# Designing a minibinder against an AlpA family regulator

The target is an AlpA family transcriptional regulator from Burkholderiaceae.

Target sequence: MHPVISSLGTNLTDDRHLRPNAAAEYLGIGLSTLFKYAKYDPTFPKGIKLSTKCTVYSMRSLAEWVHSKRAA

Starting binder: SMAGFLRLARRAIARIRSRRARRFARNYLAEFEGIDEEDMIDEMGNDLVRKARRRFGRRAAREVRRAMRSAAEEYGTEFEPEEPED

Predicted complex (target, then binder):
């Protein structure tokens, strides 16, 4: 069996989901800044609410969001 | 509401003996005004404890953790610390 590797250098099965502290660290920003982006920037990835005390962010979506800021 | 928690947290951190840690915690909490996310309590509290530990050492971190737990208890929830060491 040969592994399937995307020509874009990404694998559709390798996405991770990050709690807010980990998401902020991944982006290199403060936690309060993350929450402000989540509230006020309509382009910021929507969090996935897994429970009343647990929201997570797709790592792929965060990476794409950072990339879009550079390209814009 | 998260404004209620932040009010209790500010009162609890006022009791921190270390002047530098107390000022840092006060400024940190001020950054969260206007944010109304319930999962913010654990994430915010643990971030603050970690930052206090790094900047002011274990004693300051323990004071901050106690303040966050006290504020959470008074608010009617639990503060779940992520770090077992002080």
């Amino acid at each position: 069996m040969h592994p399937v590797i995307s020509s874009l250098g990404t694998n559709l099965t390798d996405d991770r989901h990050l709690r807010p502290n980990a998401a902020a660290e991944y982006l290199g920003i403060g936690l309060s800044t993350l929450f402000k982006y989540a509230k006020y920037d309509p382009t910021f990835p929507k969090g996935i609410k897994l429970s009343t005390k647990c929201t997570v962010y797709s790592m792929r979506s965060l990476a794409e969001w950072v990339h879009s800021k550079r390209a814009a | 509401s998260m404004a209620g928690f932040l009010r209790l947290a500010r009162r609890a951190i006022a009791r921190i003996r270390s002047r530098r840690a107390r000022r840092f915690a006060r400024n940190y909490l001020a950054e969260f005004e206007g944010i109304d996310e319930e999962d913010m309590i654990d994430e915010m509290g643990n971030d603050l404890v970690r930052k206090a530990r790094r900047r002011f050492g274990r004693r300051a971190a323990r004071e901050v953790r106690r303040a966050m737990r006290s504020a959470a208890e008074e608010y009617g929830t639990e503060f779940e610390p992520e770090e077992p060491e002080d």

All structures and effects here are computed, and none has been confirmed by experiment.

## The acidic face of helix 3

The first mutant is Leu8Val/Asp39Glu/Glu43Asp. Binder Leu8 has no steady target contact, while Asp39 packs on target Lys53 and hydrogen-bonds to Thr55. Glu43 lies against target Arg19, Pro20 and Asn21, with a salt bridge to the arginine and hydrogen bonds to the asparagine.

Our model suggests that these mutations hinder recognition, so the starting binder remains the current lead. Glu39 trades its partners for target Lys49, and Asp43 keeps Arg19 but loses Asn21. Both charges are preserved, so side-chain length may matter.

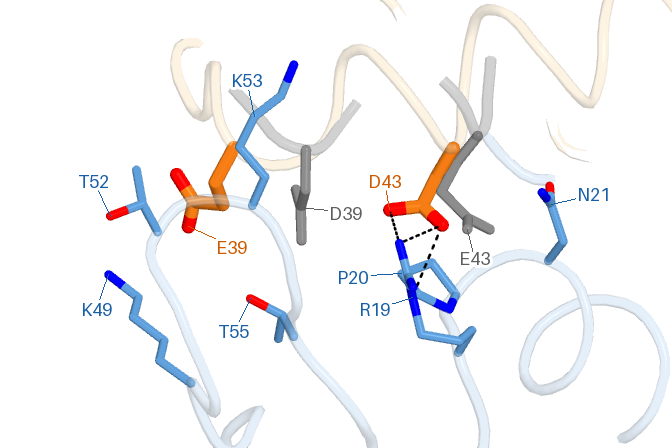
Glu43Asp and Asp39Glu near target Arg19, Asn21, Lys49 and Thr55, with old side chains gray, new ones orange and target residues blue. The close-ups each come from a single predicted structure, whose polar contacts are dashed; the text follows the consensus of the predictions, so the two can differ.

Next is Tyr28Met/Asp42Tyr/Glu43Gln. Binder Tyr28 grazes target Leu31, while Asp42 and Glu43 form salt bridges with target Lys53 and Arg19, respectively.

Against the current lead, predicted binding is far worse. No reliable pose emerges, though removing two acids that face positive charges is a plausible cause.

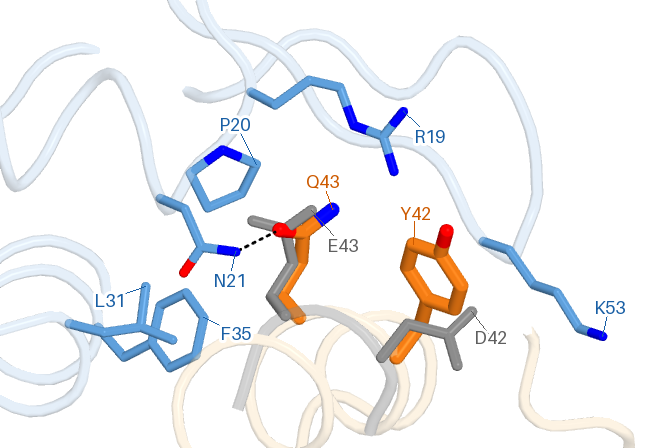
Glu43Gln and Asp42Tyr near target Arg19, Asn21 and Lys53.

## The loop between helices 2 and 3

In Gly34Phe/Glu37Arg/Glu78Gln, the original glycine makes a backbone hydrogen bond to target Lys39. Glu37 has no steady partner, and Glu78, in the binder's tail, brushes target Lys53.

Introduced into this binder, the trio is a predicted improvement and becomes the current lead. Phe34 keeps the backbone bond and packs on target Phe35 and Lys36. Arg37 lies against target Phe35 and hydrogen-bonds to Tyr57, while Gln78 makes a backbone hydrogen bond with target Lys53. Larger loop side chains probably cover the aromatic patch better, but the credit cannot be divided.

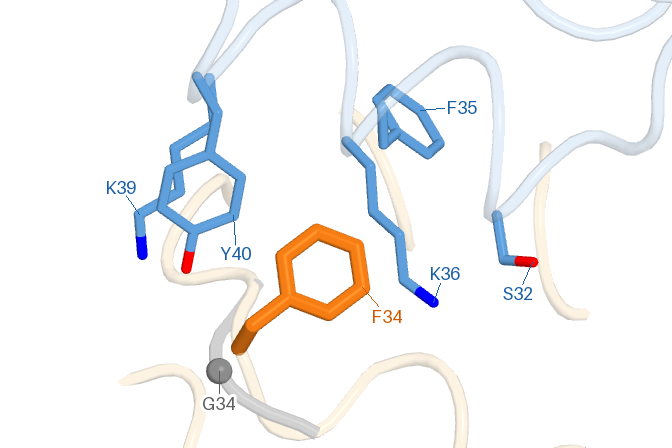
Gly34Phe beside target Phe35, Lys36 and Lys39.

Ile35Thr/Gly45Ala/Asp47Ser alters binder Ile35, which packs on target Phe35, and Asp47, which packs on target Leu31. Gly45 has no steady contact.

The model suggests poorer recognition, and the lead stays. Thr35 and Ser47 only skim the target, Ala45 makes no steady contact, and binder Glu43 stops packing on target Asn21. Looser packing may outweigh a new contact between binder Phe34 and target Lys39.

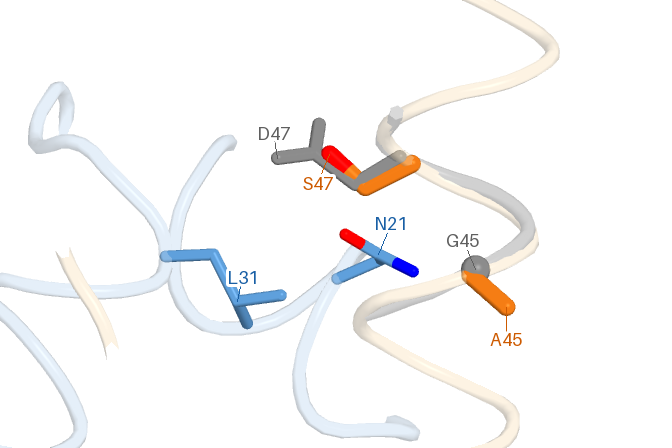
Asp47Ser and Gly45Ala, with target Asn21 and Leu31.

Phe34Val/Ile35Arg replaces two binder residues that rest on target Phe35. Phe34 also contacts target Lys36 and Lys39.

The mutant is computed to bind worse than the lead. Val34 has no steady contact, Arg35 only brushes target Lys39 and Tyr40, and binder Arg37 loses target Tyr57. New polar contacts from binder Glu31 and Glu33 apparently cannot replace the hydrophobic cover.

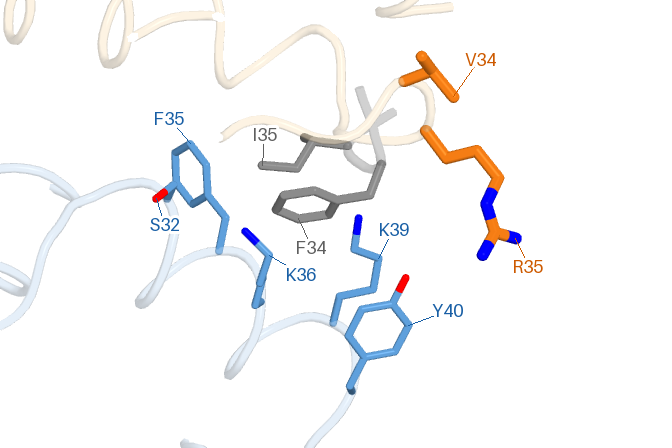
Phe34Val and Ile35Arg near target Phe35, Lys39 and Tyr40.

## Around target Asn21 and Tyr57

Glu43Asn/Gln78Leu changes the binder's acid beside target Arg19 and Asn21, and the tail residue bonded to target Lys53.

This pair is a predicted setback and is dropped. Leu78 keeps the backbone bond, but Asn43 retains only packing on target Pro20 and a backbone bond to Asn21. The shorter, neutral side chain cannot form the salt bridge, which probably matters. Binder Arg37 also loses target Tyr57.

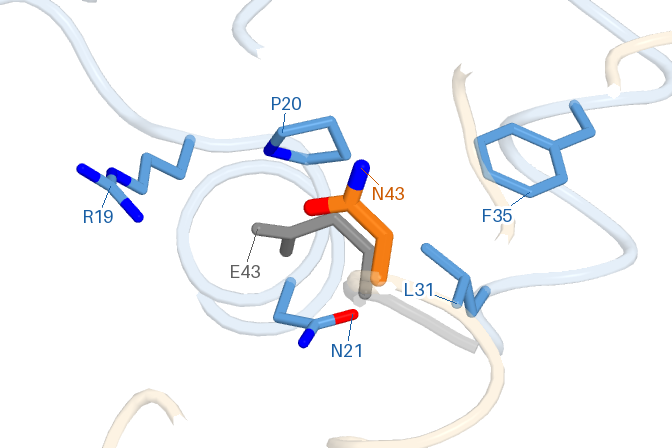
Glu43Asn near target Arg19, Pro20 and Asn21.

Glu31Gly/Glu43Asp/Asp47Tyr replaces the binder's hydrogen-bond partner for target Ser32, shortens the acid facing target Arg19 and Asn21, and enlarges the residue on target Leu31.

Our model suggests that recognition suffers greatly, leaving the lead unchanged. Tyr47 packs on target Asn21 and Leu31, but Gly31 loses its hydrogen bond, Asp43 holds Asn21 only through the backbone, and Arg37 loses target Tyr57. Added bulk seems a poor substitute for these polar contacts.

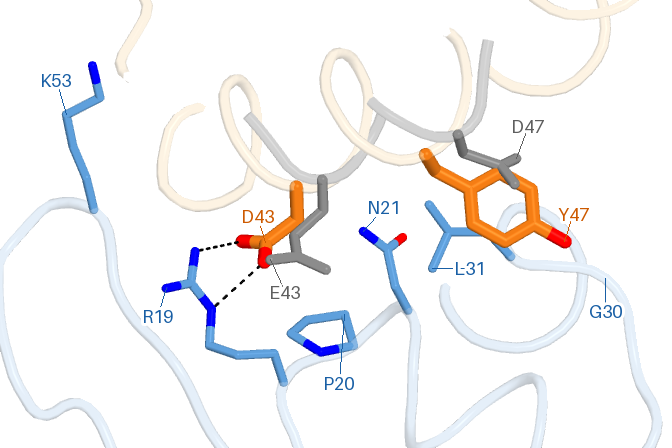
Glu43Asp and Asp47Tyr near target Arg19, Asn21 and Leu31.

Arg37Asn is a single mutation of the binder residue that packs on target Phe35 and hydrogen-bonds to Tyr57.

Predicted binding falls below the lead's, so arginine stays. Asn37 makes no steady contact, and binder Glu43 loses its packing on target Asn21. Arginine probably suits this site because it is long enough to lie along one ring and bond to the other.

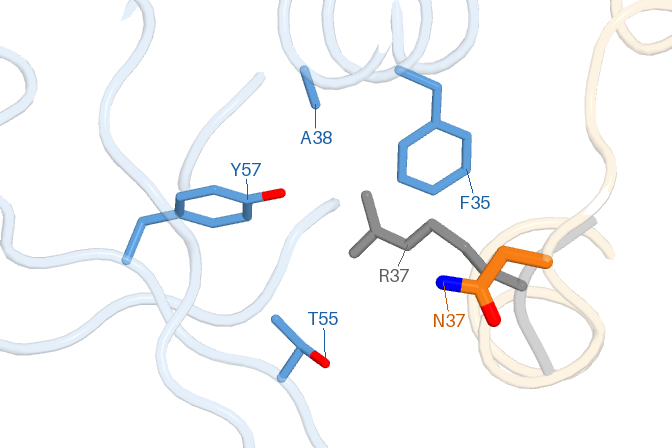
Arg37Asn near target Phe35 and Tyr57.

Glu43Tyr/Arg50Thr replaces the binder's main partner for target Arg19 and Asn21, plus an arginine that grazes Asn21.

Together they are a large predicted setback and are discarded. Tyr43 packs on target Pro20 and Phe35 and bonds to the backbone of Lys53 and Thr55, while Thr50 has no steady contact. Abandoning target Arg19 and Asn21 probably costs more than these contacts repay, and binder Ile35 and Arg37 lose contacts too.

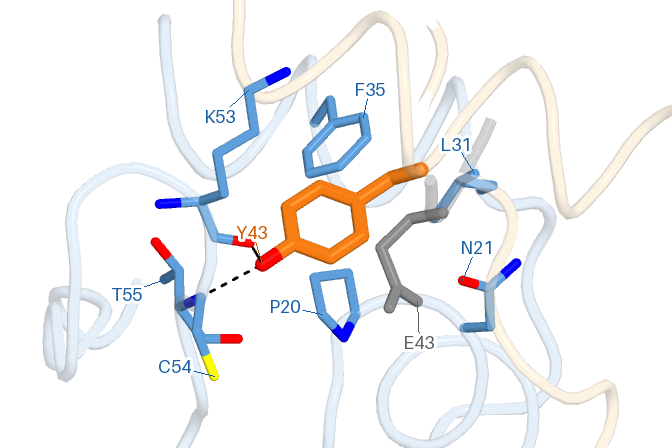
Glu43Tyr among target Pro20, Phe35, Lys53 and Thr55.

## Helices 2 and 1

Glu31Arg/Asp42Gly removes two binder acids, the first hydrogen-bonded to target Ser32 and the second paired with target Lys53.

The model suggests much poorer recognition, and the lead stands. Arg31 only brushes target Ser32 and Lys36, Gly42 has no steady contact, and bonds to target Tyr57 and Thr55 also disappear. A more positive binder probably suits this lysine-rich surface poorly, and glycine may loosen helix 3.

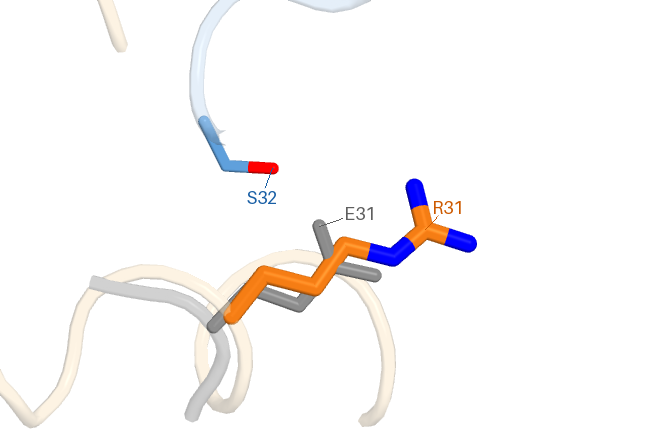
Glu31Arg beside target Ser32.

In Phe32Asn/Asp47Trp/Thr77Asp, the original phenylalanine packs on target Leu31, Ser32 and Phe35. Binder Asp47 also meets Leu31, and Thr77 grazes target Lys53.

Predicted binding is far worse than the lead's, with no dependable pose. Losing a ring from the hydrophobic patch could explain this, as could crowding by tryptophan.

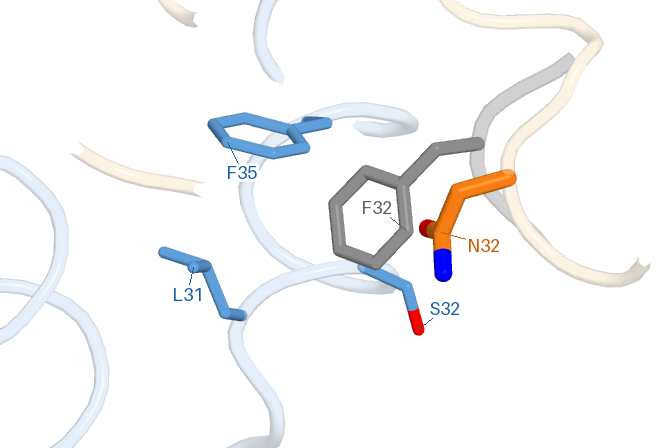
Phe32Asn near target Leu31, Ser32 and Phe35.

Gly4Glu changes a residue in the binder's first helix that has no steady target contact.

The mutation is a predicted improvement, and this mutant becomes the lead. Glu4 has no steady contact either, so contacts do not explain the gain. Glutamate might stabilize the start of the helix or improve overall charge complementarity.

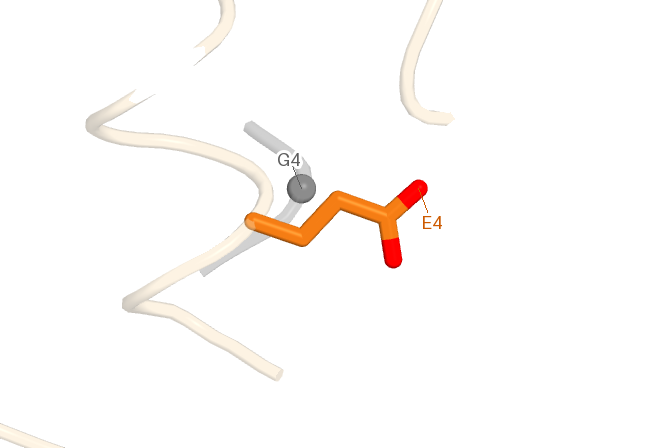
Gly4Glu, with no target residue close enough to be drawn.

## Where the loop meets helix 3

Phe34Gly/Asp39Glu/Glu43Asp comes next. In this lead, binder Phe34 contributes only its backbone bond to target Lys39. Asp39 contacts target Lys53 and Thr55, and Glu43 holds its usual place at target Arg19, Pro20 and Asn21.

Our model suggests weaker recognition, so the lead is kept. Gly34 and Asp43 preserve their predecessors' contacts, and Glu39 adds target Lys49 and Cys54. The contacts do not explain the loss, although glycine may make the loop more flexible.

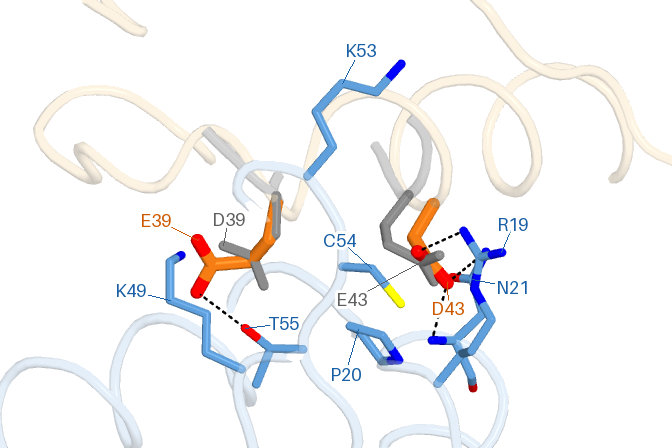
Glu43Asp and Asp39Glu near target Arg19, Asn21, Lys49 and Thr55.

Ile35Arg/Glu43Lys puts positive charges in place of an isoleucine on target Phe35 and the glutamate paired with target Arg19.

The mutant is computed to bind far worse than the lead and finds no convincing pose. Repulsion between binder Lys43 and target Arg19 is a likely contributor.

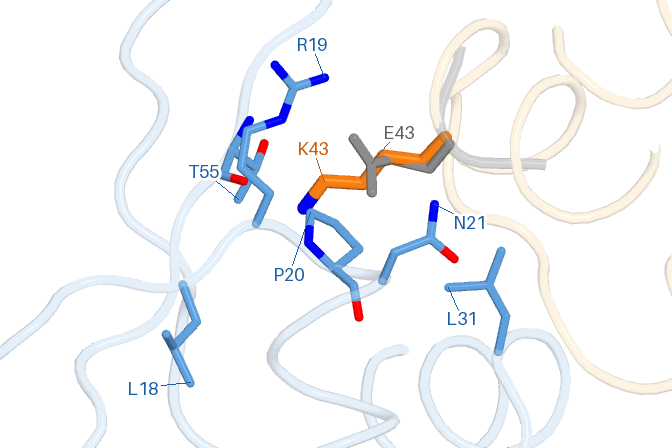
Glu43Lys, with the mutant laid onto the earlier design's pose, near target Arg19, Pro20 and Asn21.

Asp39Glu/Glu43Asp/Thr77Ile swaps the acids facing target Thr55 and Arg19. It also replaces binder Thr77, which now hydrogen-bonds to target Lys53.

The combination is a large predicted setback and is not kept. Glu39 reaches target Lys49 but loses Thr55, Asp43 bonds to target Asn21 only through the backbone, and Ile77 has no steady contact. The loss exceeds those of the other mutants with this acid swap, hinting that the threonine's hydroxyl matters.

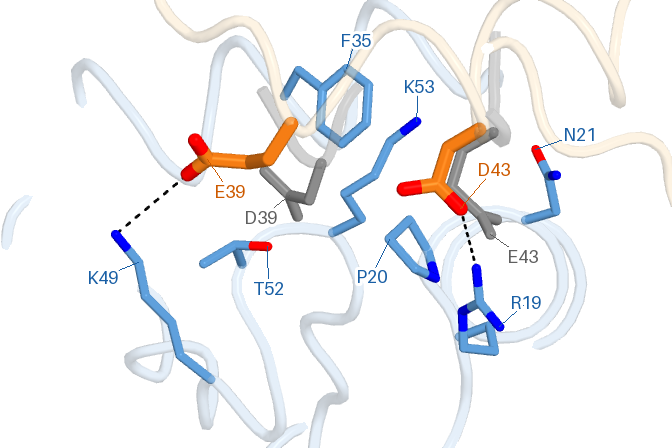
Glu43Asp and Asp39Glu near target Arg19, Asn21, Lys49 and Lys53.

Ile35Thr/Asp47Ser changes the binder residues that pack on target Phe35 and Leu31, respectively.

Our model suggests that the pair enhances recognition, making it the new lead. Thr35, branched like isoleucine, stays on target Phe35, and Ser47 brushes target Asn21 and Leu31. Binder Phe34 gains packing on target Lys39, which may help. The same pair fared worse alongside Gly45Ala, so that alanine may have been harmful, but the earlier mutant also lacked Glu4.

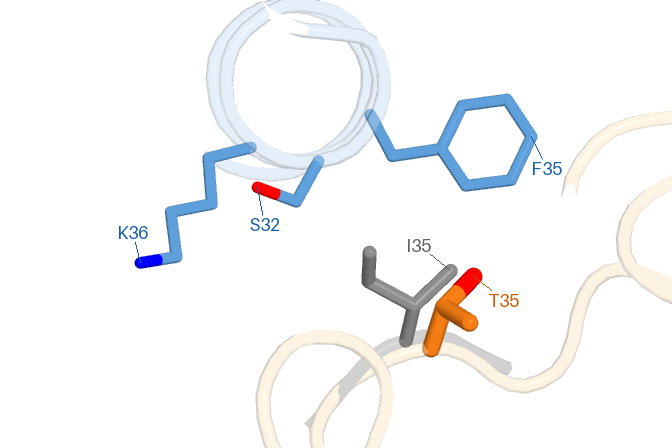
Ile35Thr near target Ser32, Phe35 and Lys36.

## The whole interface

The best design carries Gly4Glu/Gly34Phe/Ile35Thr/Glu37Arg/Asp47Ser/Glu78Gln. It is predicted to bind far better than the starting binder, with a confidently modelled interface.

Final binder: SMAEFLRLARRAIARIRSRRARRFARNYLAEFEFTDREDMIDEMGNSLVRKARRRFGRRAAREVRRAMRSAAEEYGTQFEPEEPED

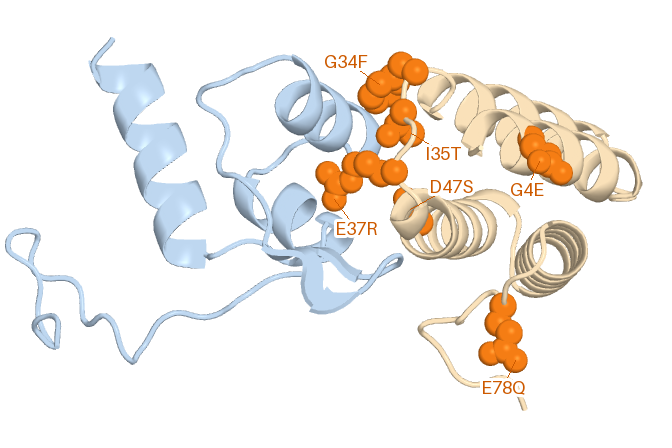
The final complex, with the target pale blue, the binder pale orange and side chains that differ from the start as orange spheres.

The predictions favor covering target Phe35 and its neighbors with binder Phe32, Phe34 and Met40, plus a modest branched residue at 35. A long arginine at binder position 37, reaching target Tyr57, is supported by a single-mutation comparison.

Around that patch, they favor matched polar groups: binder Glu43 for target Arg19 and Asn21, Glu31 for target Ser32, and Asp39, Asp42, Thr77 and the backbone at 78 for target Lys53. Away from the interface, they prefer glutamate to glycine at binder position 4.

Every mutant that replaces Glu43 is predicted to bind worse, though each also carries other mutations. With the same caveat, the predictions argue against positive charges at binder positions 31 and 35, losing the acid at 42, lengthening Asp39 and placing large rings at 47.